An antibody Fv against a 4-hydroxybenzoyl-CoA thioesterase

The surface covered by this antibody was made of two neighbouring stretches of the 4-hydroxybenzoyl-CoA thioesterase from Planctomycetales. One was the end of a helix and the segment beyond it. The other was a short helix near the C terminus that ran out into a loop. Together they offered a few hydrophobic side chains, several charges and exposed backbone. All the structures and binding changes described here came from computation, and none was measured.

The target sequence: MPHFSTQRRVEFYETDMAGIVHFSNFFRYMEQAEHEFFRSLGLKISGKTAEGIEIGWPRVACQCDYRAPARYEEVITIDVTIIRQTTRSLTMSYVFSRDGKILASGEMTTVCCTMQEGALKAIEIPPSYLDRLPAVDFTGTSNNAP

The starting heavy and light chains: VH: QVQLQQSDAELVKPGASVKISCKASGYTFTSFAIHWVKQKPEQGLEWIGYIRPKNGRTKYNEKFKGKATLTADKSSSTAYMQLNSLTSEDSAVYFCKMHVISYWGQGTTLTVSS VL: DIVMTQSQKFMSTSLGNRVSVTCKASQNVGEMVAWFQQKPGQSPKTLIYSASNRYSGVPDRFTGSGSGTDFTLTINNVQSEDLAEYFCQQDHNFPYTFGGGTKLEIK

Computed backbone of the complex, before any changes:
Amino acid sequence: MPHFSTQRRVEFYETDMAGIVHFSNFFRYMEQAEHEFFRSLGLKISGKTAEGIEIGWPRVACQCDYRAPARYEEVITIDVTIIRQTTRSLTMSYVFSRDGKILASGEMTTVCCTMQEGALKAIEIPPSYLDRLPAVDFTGTSNNAP
Amino acid sequence: QVQLQQSDAELVKPGASVKISCKASGYTFTSFAIHWVKQKPEQGLEWIGYIRPKNGRTKYNEKFKGKATLTADKSSSTAYMQLNSLTSEDSAVYFCKMHVISYWGQGTTLTVSS
Amino acid sequence: DIVMTQSQKFMSTSLGNRVSVTCKASQNVGEMVAWFQQKPGQSPKTLIYSASNRYSGVPDRFTGSGSGTDFTLTINNVQSEDLAEYFCQQDHNFPYTFGGGTKLEIK
């Protein structure tokens, strides 16, 4: 089961002349789904945390594999799952589907950063975020759990 | 759909212990913390603490340390709260919740009477 | 501990009216406030999270606003099923704390 699921309708401006979603718009869909996911947990993508930190989550890597076209007016289901977590980063998988058929699969890595004036610095994910994020298996090891 | 089914009401004597259960369904039990809340008659809600079922990590409101013990059984998707050394002040309705914002169990009424 | 104060213990209104329930935090909690509705004999239900976001299935006549220390739950076009007690909760810092509640009565 995914950690979060949302839907969106494909808009005309997102498609080419054949009514097919331009591949680059899937990254925008991933970004919006990430914001919705954080909101569902009571978390912000940017702003001041409970610890007083001006936080941000810049994206440092992304990919998407395309299996079938998404078309104008279709309603796409976007399933979001955190698949990796480090002390400073999250990697999320995004599965795009319509009526149970997979259209595309994406991955995006974001890094927890302070958004201080003049500097962007990676920091450890604050406790206020860790307490709300779904628990994930560590890649390749279960022995690091306390 | 997410459901949290709590154990039945309890009537107990002062000094006893009780264990309230919260069986989760409709989501991956180990993904989210289970929170516990006390509601006294005539209102008043108090956050007791949470347990993260994946690793058993807990966080307690200092007011309830020593009073409440939170555990979870991954194989049965069930969280438990044990209350010790019961007094009339422990008489309340107790709720479990999935995540701090999300779904509430139906509540378990505890009556401690002499 | 952060104290959440709902100064209005009881409020009375008529069907169709607009009503506002207030909640004040003893220190800055940002937008980390949720609102719950509890009908007699029932468990609470989440209405609003993060100060202003409606929980799934909540009618749009319920709105939340505020940040920092002052928060408001507004119920537009009050319906008979809105007879309930309303609680705020801060989830900014441990321990999480609740307001004392506001009972809404329909004349």

Numbering runs sequentially along each chain. Antibody residues are marked heavy or light, and the rest belong to the target.

At the start, heavy Ser31 and heavy Phe32 lay against target Pro134, and the serine made a backbone-to-backbone hydrogen bond with Ala135. In CDR-H2, heavy Tyr50 hydrogen-bonded to Asp131, heavy Arg52 bonded to the Leu133 backbone, and heavy Lys54 rested on Ala135. In CDR-H3, heavy His99 and heavy Ile101 covered Leu41, and the histidine also engaged Arg132. Light Asp91 formed a salt bridge with that arginine, and light Glu31 formed one with Lys44. Light Tyr49 lay over Arg39 and Ser40, and light His92 met Ala50. This design was the initial baseline, and any mutant that ranked above the baseline replaced it.

Carrying heavy S31I and heavy R52K, the Fv was predicted to bind worse than the baseline. It could not be placed on the target with confidence, so its contacts were unknown. Isoleucine added branched bulk beside Pro134, and lysine lacked the guanidinium group with which arginine could bond to the Leu133 backbone. Either could have been responsible.

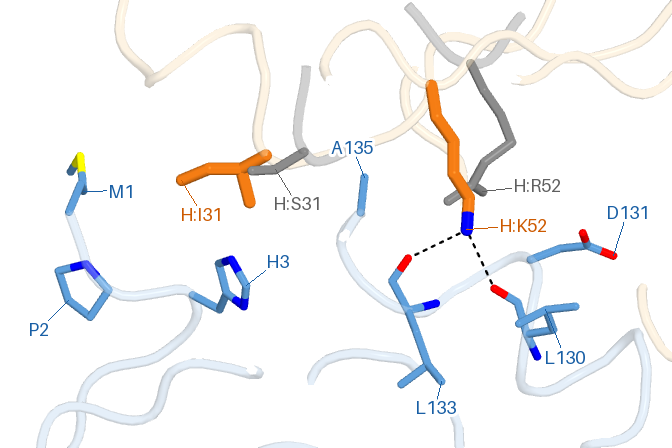
Heavy S31I and heavy R52K near target His3, Asp131, Leu133 and Ala135, with old side chains in gray, new ones in orange and target residues in blue. The close-ups each come from a single predicted structure, whose polar contacts are dashed; the discussion ignores those that don't recur across predictions.

Heavy S31Y was expected to weaken binding. Again there was no reliable pose. The serine had sat close enough to the target loop for the two backbones to bond, and an aromatic ring may have been hard to fit there.

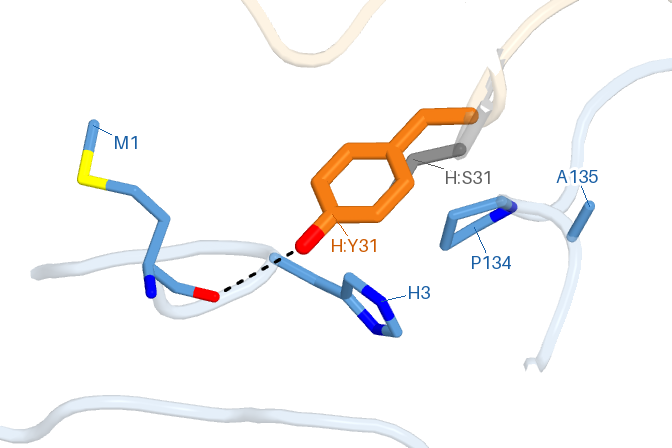
Heavy S31Y with target Met1, His3, Pro134 and Ala135.

For heavy Y27W with heavy R52L, the computed change in binding was a decrease. The CDR-H1 tyrosine had only grazed target Met1, whereas the arginine had donated a hydrogen bond that no leucine side chain could supply. That loss was a plausible cause, but the placement was uncertain and the tryptophan could equally have disturbed its own loop.

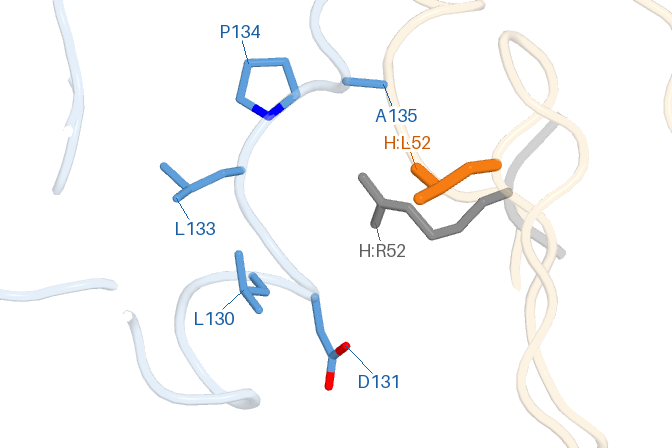
Heavy R52L beside the target segment from Leu130 to Ala135.

With heavy Y27K and light Y96S, the Fv was modelled as binding less well than the baseline. No dependable pose emerged. Heavy Tyr27 had scarcely reached Met1, and light Tyr96 in CDR-L3 had no consistent target contact, so the contacts did not explain the result. Aromatics at these positions often support the antibody's own loops and chain pairing.

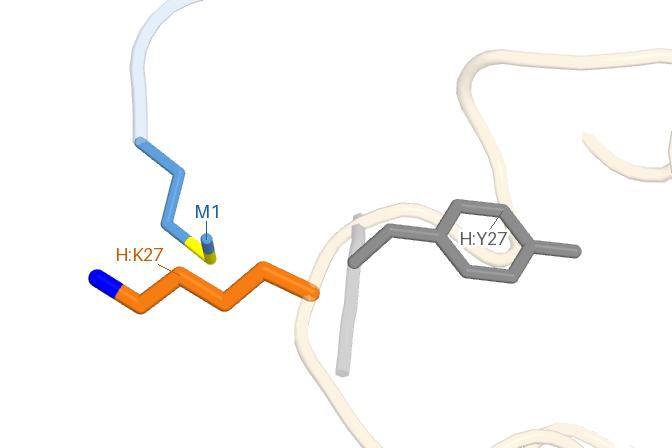
Heavy Y27K, laid onto the earlier design's pose, with target Met1.

Heavy N55F was expected to improve binding. The CDR-H2 asparagine had made no lasting contact, but the phenylalanine packed on Pro146, the target's terminal residue. Aromatic rings sit well against proline, which probably accounted for the gain. Heavy Arg52 also settled against Asp131 and heavy Val100 against Leu41, while heavy His99 lost its hold on Leu41 and Arg132. This mutant became the baseline.

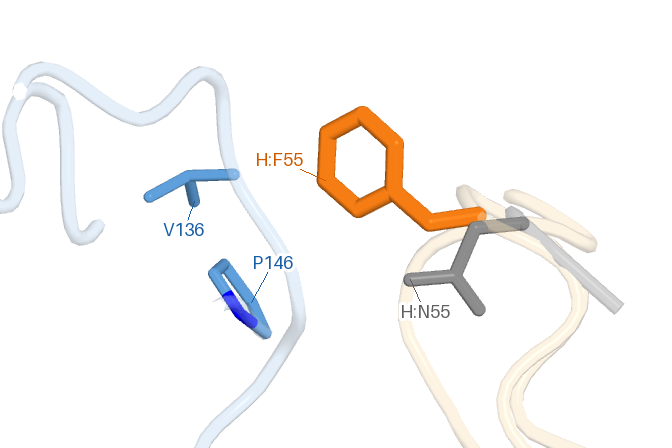
Heavy N55F with target Val136 and Pro146.

The predicted effect of heavy S31V was a drop in binding. Valine kept the backbone bond to Ala135 and added packing on Pro134, which the serine no longer made in this baseline. However, heavy Lys54 lost its packing on Asp137, suggesting that the extra bulk had shifted the fit along the target loop.

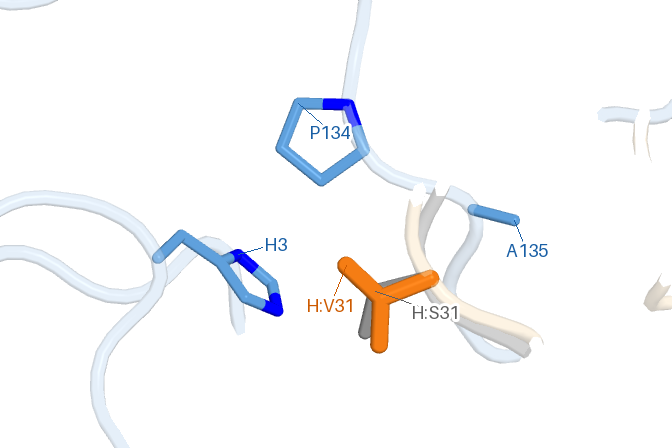
Heavy S31V with target His3, Pro134 and Ala135.

Carrying light M32F and light Y49I, the Fv was predicted to bind far better than the baseline. The CDR-L1 methionine had only brushed Gly42 and Arg132, whereas phenylalanine packed on Thr49, Ala50 and Arg132. A flat, rigid ring suited those small residues and the long arginine side chain. In the framework, light Ile49 rested on Ser40 as the tyrosine had. Heavy His99 regained Leu41 and its bond to the Arg132 backbone, and heavy Phe32 reached Leu41 as heavy Val100 left it. The contacts pointed toward the new ring, but neither edit was tested alone. Both joined heavy N55F in the baseline.

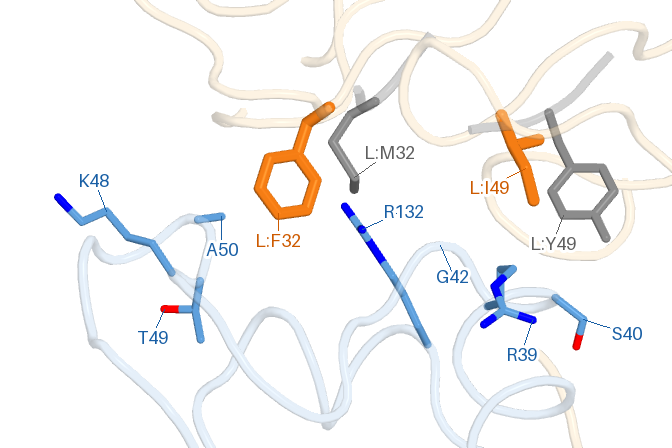
Light M32F and light Y49I with target Arg39, Ser40, Gly42, Thr49, Ala50 and Arg132.

Heavy S31T was expected to weaken binding greatly. With just one added methyl group, threonine kept the Ala135 bond and touched Pro134. Across the interface, light Ser50 picked up Gly42, but light Phe32 came away from Thr49 and Ala50, and heavy His99 from Leu41. A small local gain seemed to have cost packing elsewhere.

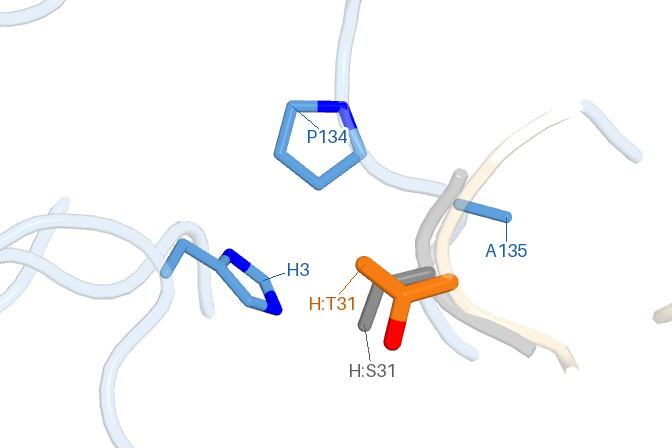
Heavy S31T with target His3, Pro134 and Ala135.

For heavy S31F, the computed change was a large decrease in binding. The ring reached His3 and Pro134, the Ala135 bond survived, and light Ser50 gained a bond to the Gly42 backbone. Yet heavy His99 lost both its packing and its hydrogen bond with Arg132, and heavy Arg52 no longer packed on Asp131. Contacts at the rim apparently could not pay for those at the centre.

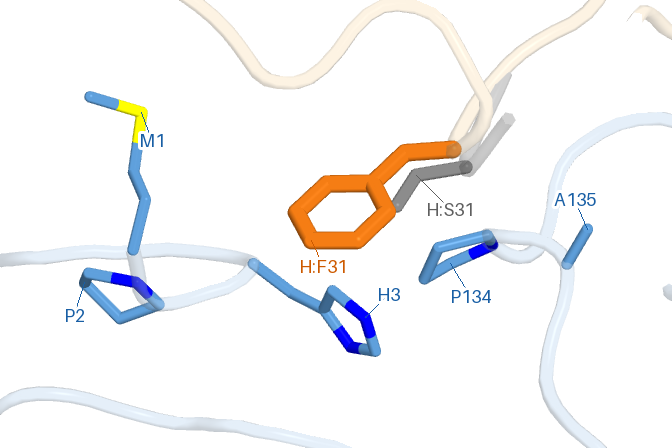
Heavy S31F with target Met1, Pro2, His3, Pro134 and Ala135.

With heavy S31I as its only new edit, the Fv was modelled as binding far worse than the baseline. Its position on the target was too uncertain to interpret. Isoleucine was thus unfavourable here even with heavy Arg52 intact, consistent with little room beside the Ala135 bond.

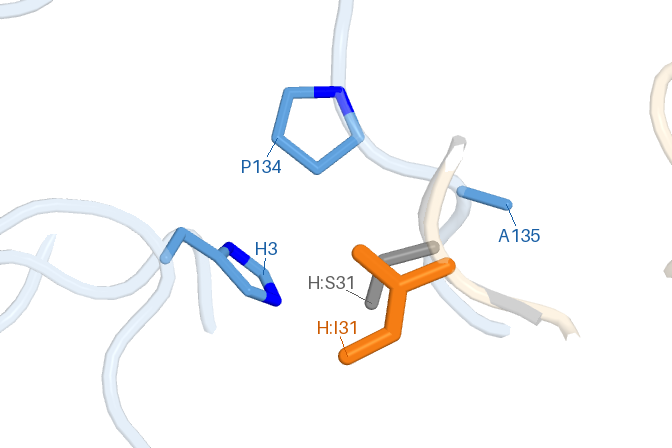
Heavy S31I with target His3, Pro134 and Ala135.

Heavy S31V, now on the baseline with both light-chain edits, was expected to weaken binding sharply. This time no trustworthy pose was found. The changes in the light chain had evidently not made valine an acceptable substitute for the serine.

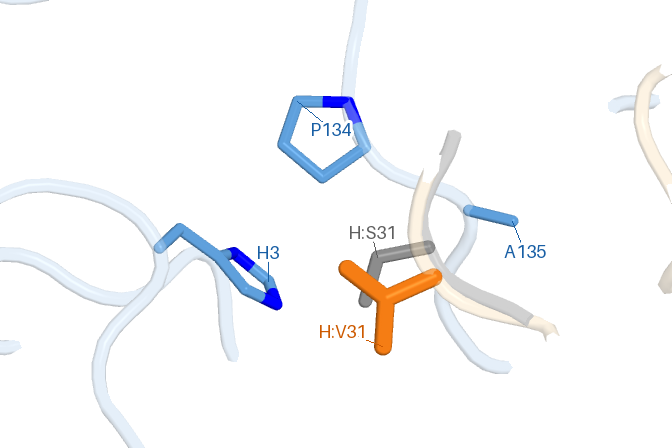
Heavy S31V on the updated baseline, with target His3, Pro134 and Ala135.

The predicted effect of heavy T28N with light H92Y was a steep fall in binding. Heavy Asn28 in CDR-H1 only skimmed Met1, like the threonine. Light Tyr92 still packed on Ala50 but lacked the histidine's bond to its backbone. Light Ser50 gained a bond to the Gly42 backbone, while heavy Phe32 lost Leu41, and heavy Arg52 lost its Leu130 backbone bond and its packing on Asp131. The losses were spread across the site and could not be pinned on one edit.

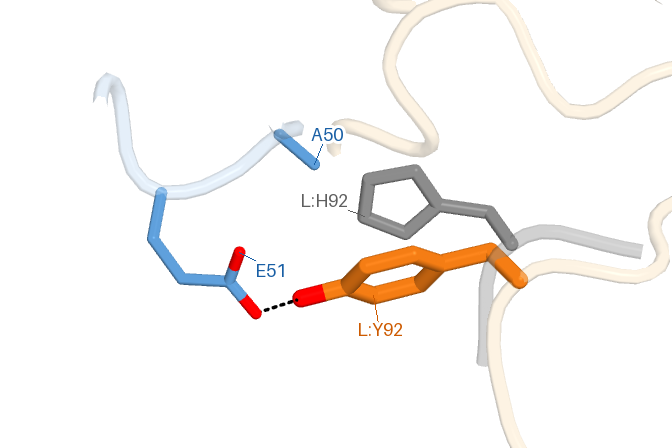
Light H92Y with target Ala50 and Glu51.

Carrying heavy S31V and heavy R52K, the Fv was predicted to bind much worse than the baseline. No convincing placement was obtained. By now heavy Arg52 bonded to the backbones of Leu130, Asp131 and Leu133 and packed on Asp131 and Pro146, a network that lysine would struggle to match. Still, the valine alone had already produced a large computed loss, so the lysine's share was unknown.

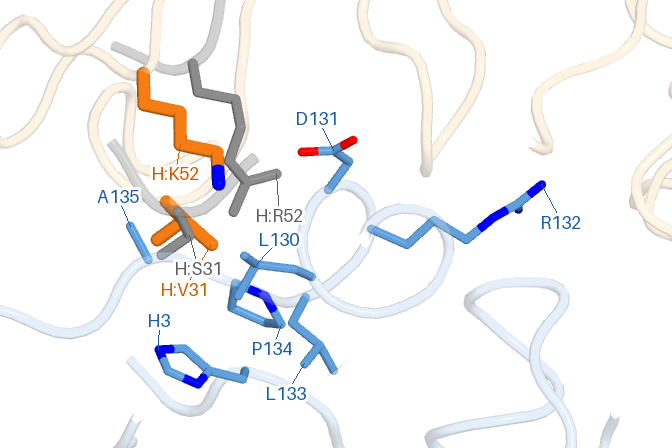
Heavy S31V and heavy R52K with target His3 and the segment from Leu130 to Ala135.

Light H92Y alone was expected to weaken binding. Here the tyrosine kept both the packing on Ala50 and the bond to its backbone, so the contacts offered no explanation. The predicted loss was smaller than in the pairing with heavy T28N, suggesting that the asparagine had added a cost of its own.

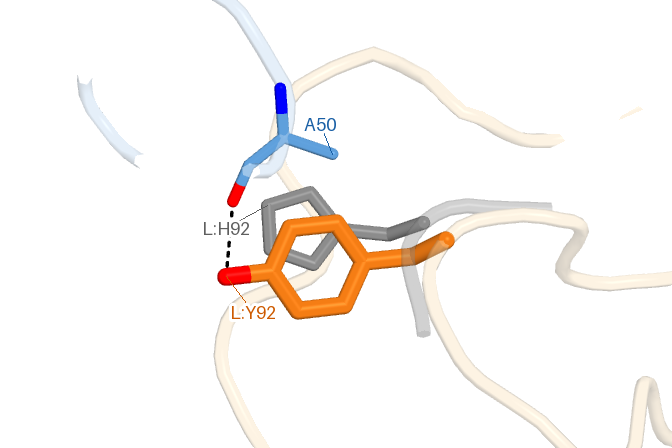
Light H92Y with target Ala50.

The best design overall carried heavy N55F, light M32F and light Y49I. It was predicted to bind far better than the starting Fv, with moderate confidence in the modelled interface.

Its sequences: VH: QVQLQQSDAELVKPGASVKISCKASGYTFTSFAIHWVKQKPEQGLEWIGYIRPKFGRTKYNEKFKGKATLTADKSSSTAYMQLNSLTSEDSAVYFCKMHVISYWGQGTTLTVSS VL: DIVMTQSQKFMSTSLGNRVSVTCKASQNVGEFVAWFQQKPGQSPKTLIISASNRYSGVPDRFTGSGSGTDFTLTINNVQSEDLAEYFCQQDHNFPYTFGGGTKLEIK

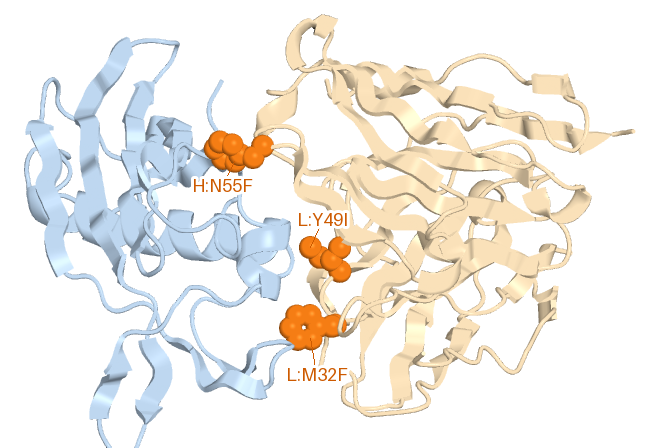
The whole final complex, with the target in pale blue, the Fv in pale orange and the side chains that differ from the start as orange spheres.

For this target, the predictions favoured surrounding Arg132 with an acid at light 91, an aromatic at light 32, and histidine and valine at heavy 99 and 100. Leu41 was covered by heavy Phe32, His99 and Ile101. The backbone from Leu130 to Leu133 suited the multiple donors of heavy Arg52, with heavy Tyr50 bonding to Asp131, while heavy Lys54 and light Glu31 paired with Asp137 and Lys44. Both computed gains involved placing phenylalanine where there had been little contact, at heavy 55 against Pro146 and at light 32 against Thr49 and Ala50, the latter accompanied by isoleucine at light 49.

The predictions argued most firmly for keeping serine at heavy 31, where every replacement tried was larger and fared worse, even when it added contacts. They also preferred histidine to tyrosine at light 92. Heavy Tyr27, Thr28 and Arg52 and light Tyr96 were changed only in pairs, all unfavourable, so the case for leaving them alone was more tentative.